# Recognizing a helix and strand surface on a DUF2249 protein

A surface that mixes hydrocarbon with charge poses a double problem: a binder must cover the nonpolar groups without leaving nearby polar ones short of partners. The DUF2249 domain-containing protein from Fervidicoccus fontis presents such a site, where a helix lies beside β-strands. Here a 71-residue helical minibinder was varied against it, each candidate being compared with the parent sequence, the best design up to that point. All structures and outcomes are model predictions, and none was checked by experiment.

Target sequence: MSSSSCKEKEIVIEDVSKCTEHPFTLLIEKMECANENGEIFAVTVPSGTVPFNLLLDYANKYNVLIDVKPENDKIKYIIIPKKRSNKF

Starting binder: NLSAIERKFFAIQEEAKKLAKSGKSKPEIEQYINEELEKLGEDLPEDTREEYIDMFKDNLLSLVELIREQQ

In silico complex, binder last:
């Protein structure tokens, strides 16, 4: 695991050109975190960064729900574990 | 920018969530989702259409259920 961690619950990427890691890779990492830890994560990226069909494929693979919230030039992806951790 | 197909998926999701928040019944919301996804499926490549529609529908119905539980 190359120093990425599950401690950051919300990530905002404003400029893809300045990222050393593709934002979709970060989204997948947070899907894995959500599934493993039973925790909710949010990743906000510029519109058009994440192919929708791949989003669905990986959400199904990692057993998470994706709530999509368009915010002007960006999209906020809320990642919700299916196996939870249902909160009380 | 989002593709035309992605915009349609997001519009369906937004409306379904609004219906859930307004107190519409689960059958009414599911009927809306089914009708809109059938229209959208006409625009997808046939060899992948049902798989992505099923994945999206399952995700959206689960989100609707979460919203209804919070009301």
């Amino acid at each position: 695991m190359s120093s990425s961690s599950c401690k950051e619950k919300e990530i905002v990427i404003e400029d893809v050109s300045k990222c050393t890691e593709h934002p979709f890779t970060l989204l997948i990492e947070k899907m894995e975190c959500a599934n493993e830890n039973g925790e909710i994560f949010a990743v906000t990226v510029p519109s058009g960064t994440v192919p929708f069909n791949l989003l669905l494929d990986y959400a199904n693979k990692y057993n998470v729900l994706i709530d999509v919230k368009p915010e002007n030039d960006k999209i906020k992806y809320i990642i919700i574990p299916k196996k939870r951790s249902n909160k009380f | 920018n989002l593709s035309a197909i992605e915009r349609k998926f997001f519009a369906i999701q937004e409306e379904a969530k609004k219906l859930a928040k307004s107190g519409k019944s689960k059958p009414e919301i599911e009927q809306y989702i089914n009708e809109e996804l059938e229209k959208l499926g006409e625009d997808l490549p046939e060899d992948t259409r049902e798989e992505y529609i099923d994945m999206f529908k399952d995700n959206l119905l689960s989100l609707v259920e979460l919203i209804r539980e919070q009301q």

The binder's first helix initially lay against target F52, V68 and I75, while its third ran past target L56, L65 and I80. Mutations always refer to the binder.

## 1. F10Y+M55R+L66F

Binder F10 rested on target F52, V68 and I75, binder M55 on target L56, and binder L66 on target I80. With all three replaced, predicted binding was essentially unchanged. The tyrosine traded target I75 for P70, the arginine added a salt bridge to target D57, and the phenylalanine stayed on I80. Binder E51 also came near D57, so repulsion may have offset the new ion pair.

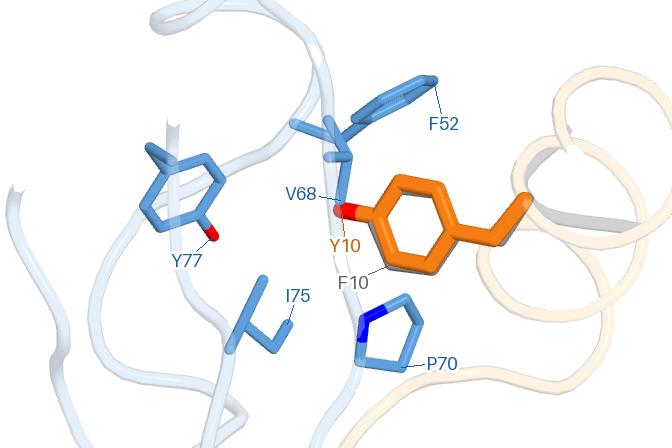
F10Y beside target F52, V68, P70 and I75, with the old side chain gray, the new one orange and target residues blue. Dashes in these pictures mark polar contacts in a single prediction; only those that persist from model to model count as bonds in the text.

## 2. S62W

The small binder S62 lay against target L65. Tryptophan left predicted binding about where it had been. The ring kept L65 and reached target K82, S85, N86 and F88, near the chain's end. Such a tail may be too mobile to reward extra contact.

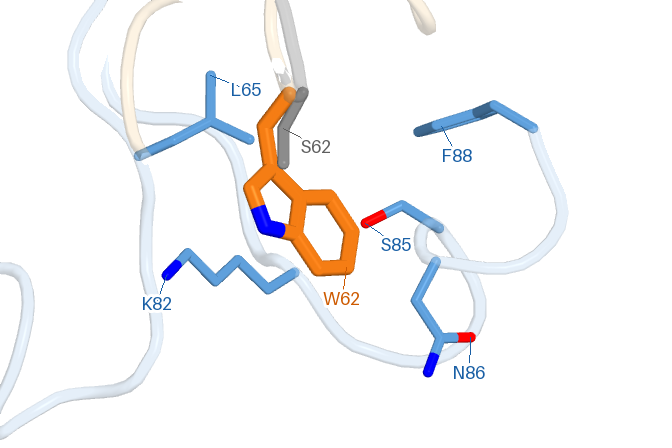
S62W with target L65, K82, S85, N86 and F88.

## 3. E6R

Binder E6 packed against target F52 and hydrogen-bonded to its backbone. Reversing the charge weakened predicted binding. Arginine only grazed target G48 and V50, and binder K17 drew near the similarly charged target K69. The likely cost was the lost hydrogen bond, which arginine cannot accept as a carboxylate does.

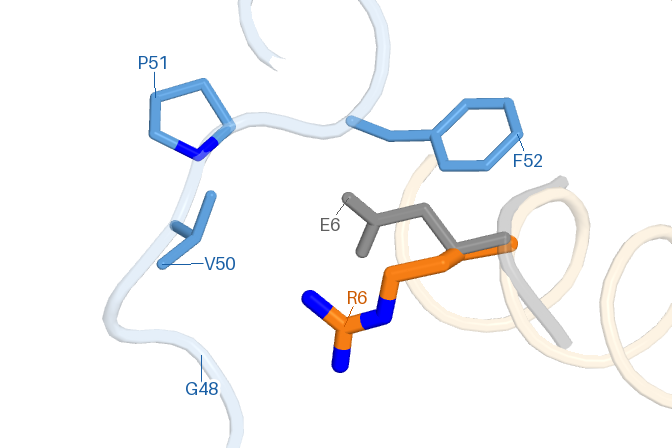
E6R near target G48, V50, P51 and F52.

## 4. Q13W

Binder Q13 formed a hydrogen bond with target D67. The tryptophan candidate was predicted to bind about as well as the parent sequence. Its indole, also a donor, preserved that bond and reached target F52. Binder E6 and F9 stopped packing there, however, suggesting that one contact had merely replaced others.

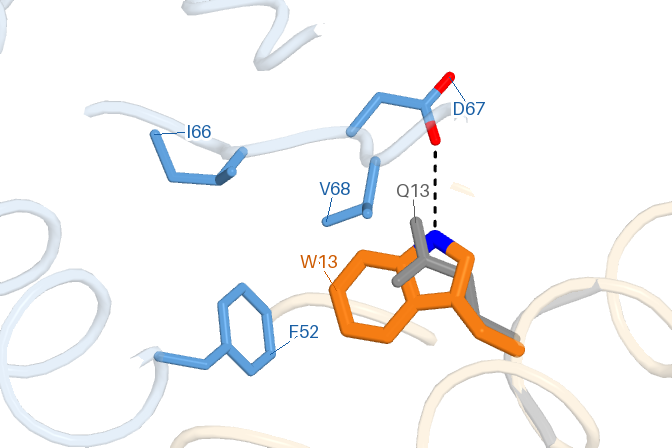
Q13W among target F52, I66, D67 and V68.

## 5. Q13K+N59E+S62V

Binder Q13 bonded to target D67, binder N59 to the backbone of target I66, and binder S62 touched target L65. Predicted binding became much weaker, and no reliable bound arrangement emerged. Glutamate lacks asparagine's donor group and might have disrupted the backbone bond, but the three effects could not be separated.

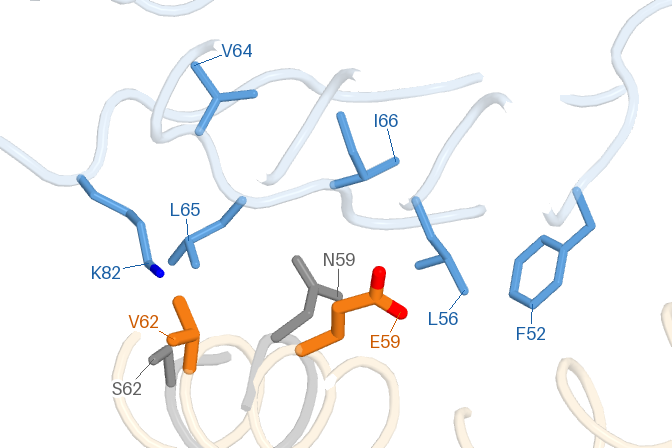
N59E and S62V, overlaid on the parent's pose, near target L56, L65 and I66.

## 6. N1H+F9H+M55I

Binder N1 brushed target S47 and G48, binder F9 lay on target F52, and binder M55 on target L56. The combination strengthened predicted binding and became the parent sequence.

Binder H1 remained peripheral, but H9 spanned target F52 and L56, and I55 covered target L56, D57 and N60. Binder E6 switched its hydrogen bond to target Y77, while binder F10 left target F52 and V68. Broader coverage of the target helix plausibly helped, although no single mutation could be credited.

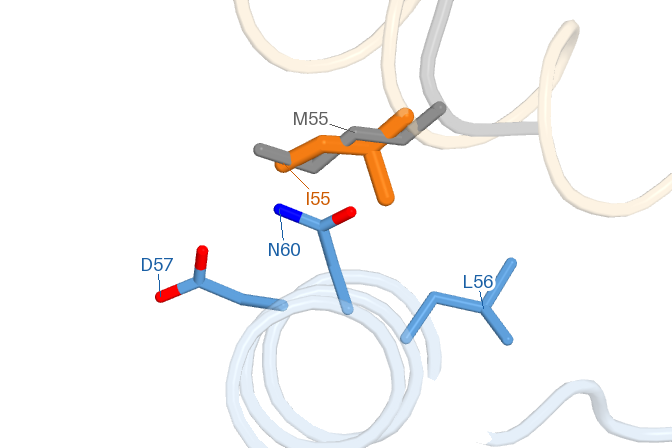
M55I against target L56, D57 and N60.

## 7. E6K+N59A+L66R

Binder E6 now touched target F52 and bonded to Y77. Binder N59 contacted target L56, L65 and the I66 backbone, and binder L66 rested on target I80. Replacing them gave far weaker predicted binding, without a dependable pose. Removing hydrogen-bonding partners from both helices while putting charge beside an isoleucine offered several possible causes.

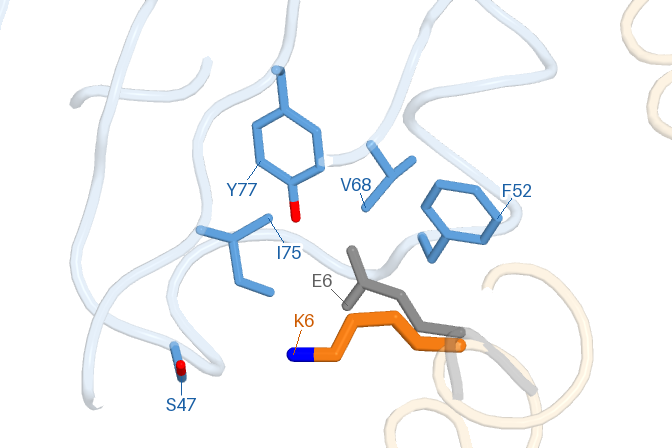
E6K, overlaid on the parent's pose, near target F52, V68, I75 and Y77.

## 8. K21R

Binder K21 had no persistent contact with the target. Predicted binding was weaker with arginine, which made none either. Binder I55 lost target N60 and binder N59 lost target L65, but the contacts did not reveal why so conservative a change should do this.

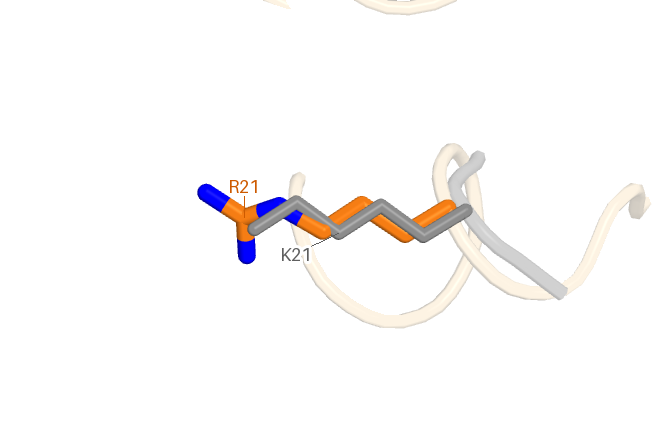
K21R, with no target residue close enough to be drawn.

## 9. E69R

Binder E69, late in the third helix, likewise lacked a steady partner. This candidate showed weaker predicted binding. The arginine stayed unengaged, while binder F10 regained target V68 and binder N59 left target L65. These small shifts gave no clear explanation.

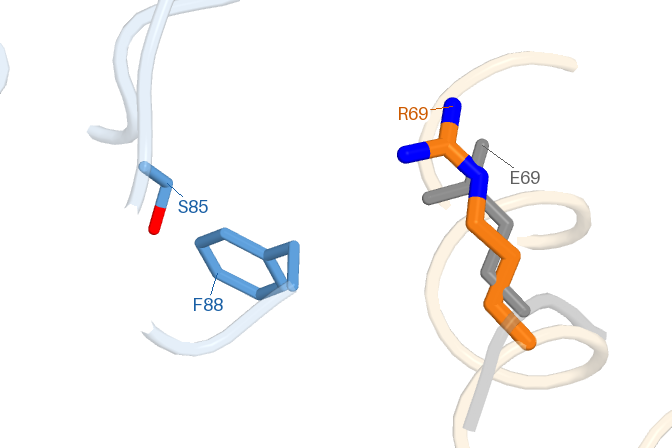
E69R with target S85 and F88.

## 10. S3I+D58Q+L63H

Binder S3 skimmed target F52, binder D58 formed a salt bridge with target K82, and binder L63 lay over target L65 and D67. Together the mutations sharply weakened predicted binding. New contacts did form: isoleucine met target G48, glutamine bonded to target N60, and histidine to the target I66 backbone. They apparently could not make up for losses that included the salt bridge and a nonpolar cover for L65.

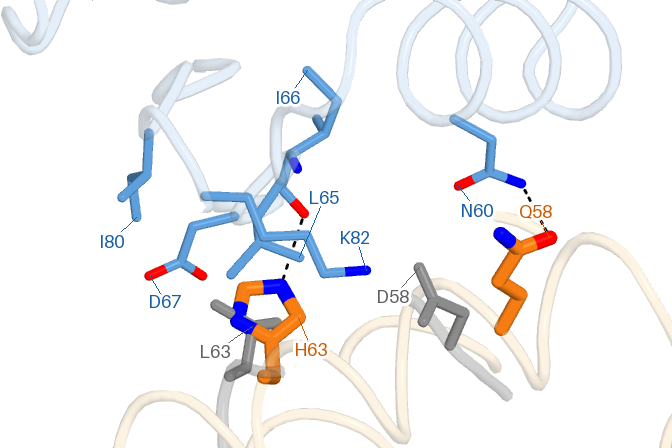
L63H and D58Q near target N60, L65, I66, D67 and K82.

## 11. I55F+S62N+E69F

Binder I55 covered target L56, D57 and N60, binder S62 touched target L65, and binder E69 was free. Predicted binding fell. Binder F55 exchanged target D57 for A59, N62 stayed on target L65, and F69 found no partner. A poorer fit at 55 or 62, or an exposed ring at 69, could each have contributed.

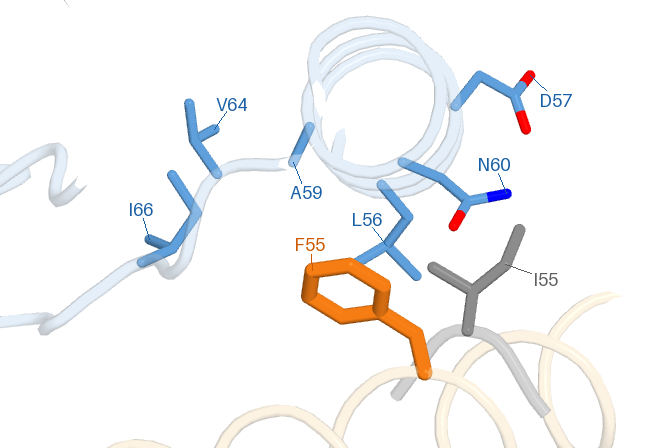
I55F beside target L56, D57, A59 and N60.

## 12. F10L+E14K+F56Y

Binder F10 touched target P70, binder E14 sat near the acidic target D67, and binder F56 lay on target N53 and L56. The result was weaker predicted binding. Leucine reached target V68 as well as P70, lysine made no lasting contact, and tyrosine retained only L56. Binder E6, Q13 and I55 also lost packing, which perhaps outweighed any relief from repulsion.

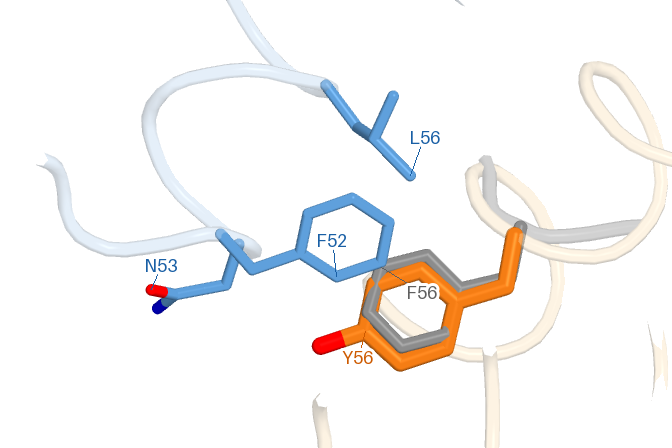
F56Y near target F52, N53 and L56.

## 13. E51D

Binder E51 lay close to another carboxylate, target D57. Shortening it to aspartate made predicted binding weaker. The unfavorable pairing disappeared, but binder E6 moved from target Y77 back to the F52 backbone, and binder F10 returned to target F52 and V68. Aspartate favors helices less than glutamate and may have altered how the binder sat.

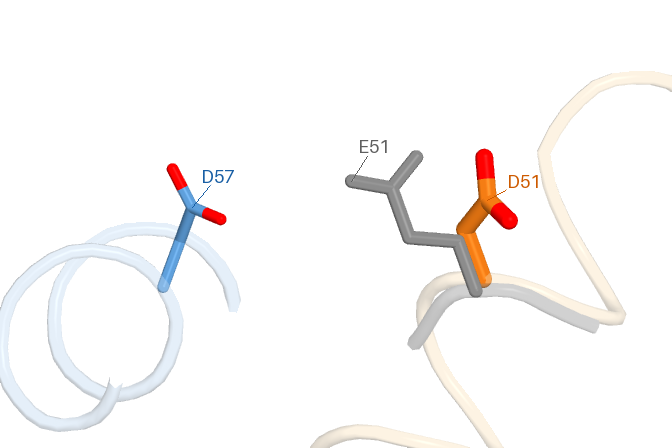
E51D and target D57.

## 14. E6K+S62N+E69F

Binder E6 engaged target F52 and Y77, binder S62 met target L65, and binder E69 had no partner. Predicted binding dropped steeply, and the complex could not be placed with confidence. Candidate 11 had kept a pose with the same changes at 62 and 69, casting suspicion on E6K, although that candidate also carried I55F.

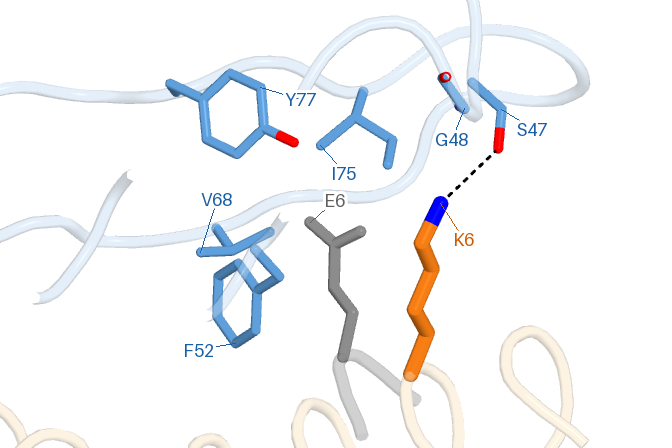
E6K near target F52, V68, I75 and Y77.

## 15. S62L

Leucine replaced binder S62 at its contact with target L65. The predicted binding was much weaker. Leucine touched target L65 and K82, but binder L66 lost target I80 and binder Q13 stopped packing on target D67. It may have propped the helix away from the strands. Size alone was not the explanation, since tryptophan had been tolerated in the starting binder.

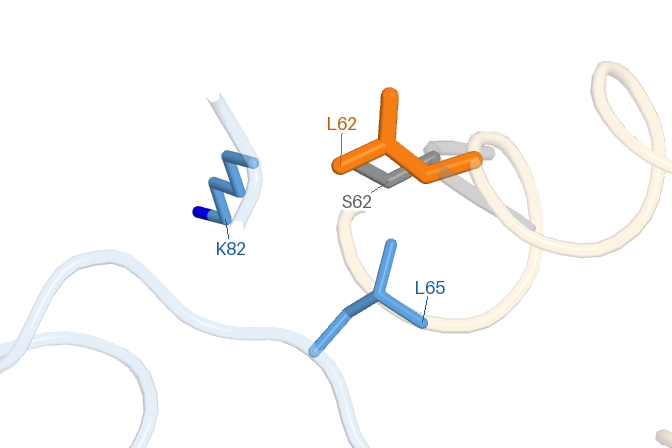
S62L with target L65 and K82.

## 16. S62G

This mutation removed the side chain with which binder S62 touched target L65. Predicted binding became much stronger, and the candidate took over as parent sequence. Glycine scarcely touched L65, while binder N59 shifted its packing from target L65 to I66, the residue whose backbone it bonded. The vacated space probably let the helix settle against the strand, enough to offset glycine's usual cost to helix stability.

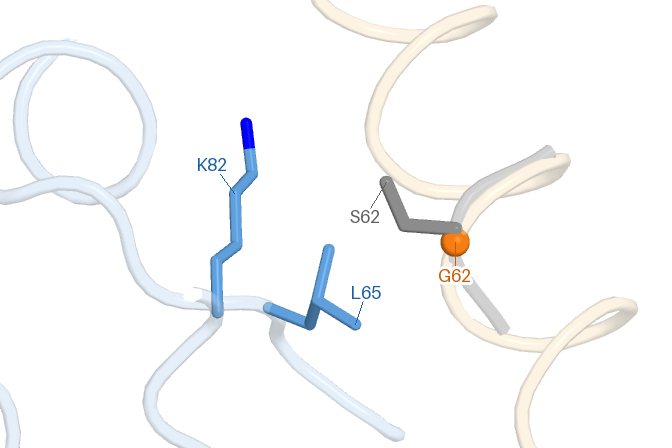
S62G with target L65 and K82.

## 17. E69K

Binder E69 still made no steady contact. Lysine brought no appreciable change in predicted binding and remained unpaired. Positive charge here was therefore not always harmful, though arginine had been tried in a different parent sequence.

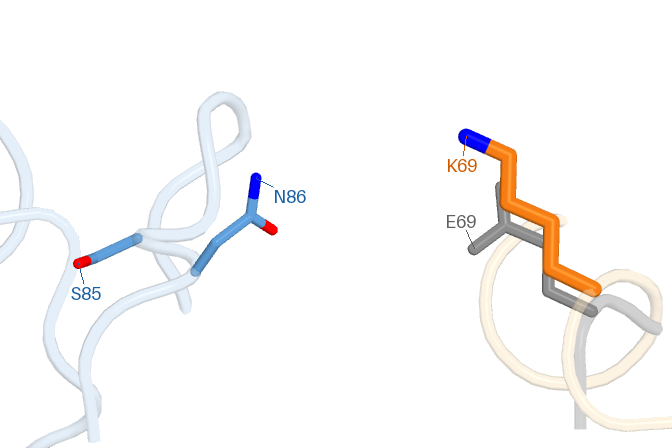
E69K with target S85 and N86.

## 18. E6R+Q13A+E14D

Binder E6 touched target F52 and bonded to Y77, binder Q13 bonded to target D67 and the V68 backbone, and binder E14 lay near D67. Far weaker predicted binding followed. Arginine packed on target F52 and I75 without bonding to Y77, and neither alanine nor aspartate held a contact. Losing these hydrogen bonds together was the likely cause.

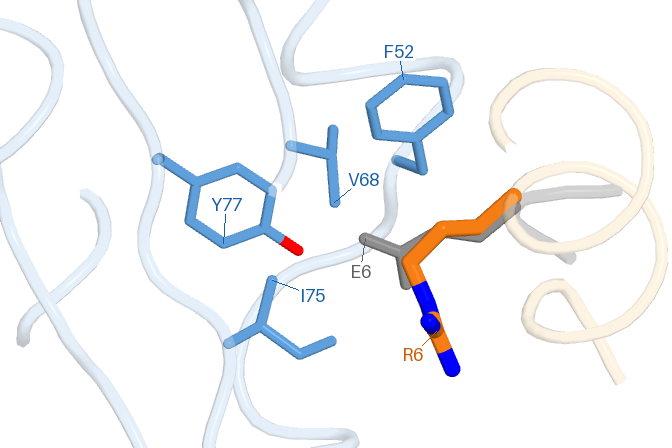
E6R among target F52, V68, I75 and Y77.

## What the target asks of a binder

The best design was candidate 16, carrying N1H+F9H+M55I+S62G. It had a confidently modelled interface and much stronger predicted binding than the starting binder.

Final binder: HLSAIERKHFAIQEEAKKLAKSGKSKPEIEQYINEELEKLGEDLPEDTREEYIDIFKDNLLGLVELIREQQ

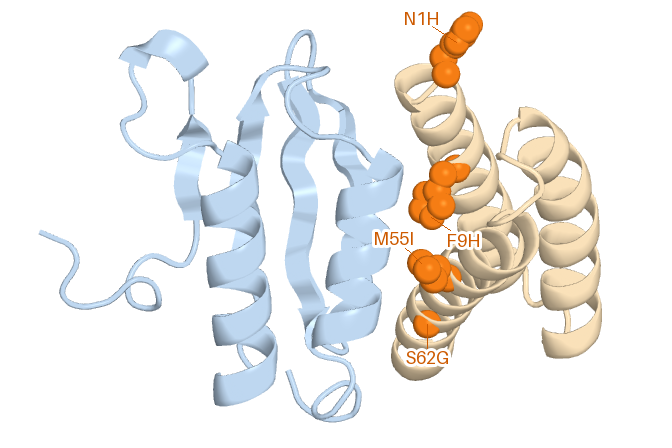
The final complex, with the target pale blue, the binder pale orange and side chains that differ from the start as orange spheres.

The predictions favored ring and aliphatic side chains over the target's nonpolar patches. Binder H9, I55 and F56 together covered target F52 and L56, binder F10 lay on target V68 and P70, and binder L63 and L66 covered target L65 and I80. These assignments rested on contacts and combined mutations.

Around this packing, the models favored an acceptor at binder 6 for target Y77, a donor at binder 13 for target D67, and asparagine at binder 59 for the target I66 backbone. Binder K17 and D58 supplied salt bridges to target D67 and K82. The clearest single gain in predicted binding came from glycine at binder 62, opposite target L65.

The predictions argued against a basic residue at binder 6, leucine at 62, and combinations that stripped away the polar anchors. Removing like-charge pairs at binder 14 or 51 brought no benefit in the candidates tried, and neither did changing the unengaged positions 21 and 69.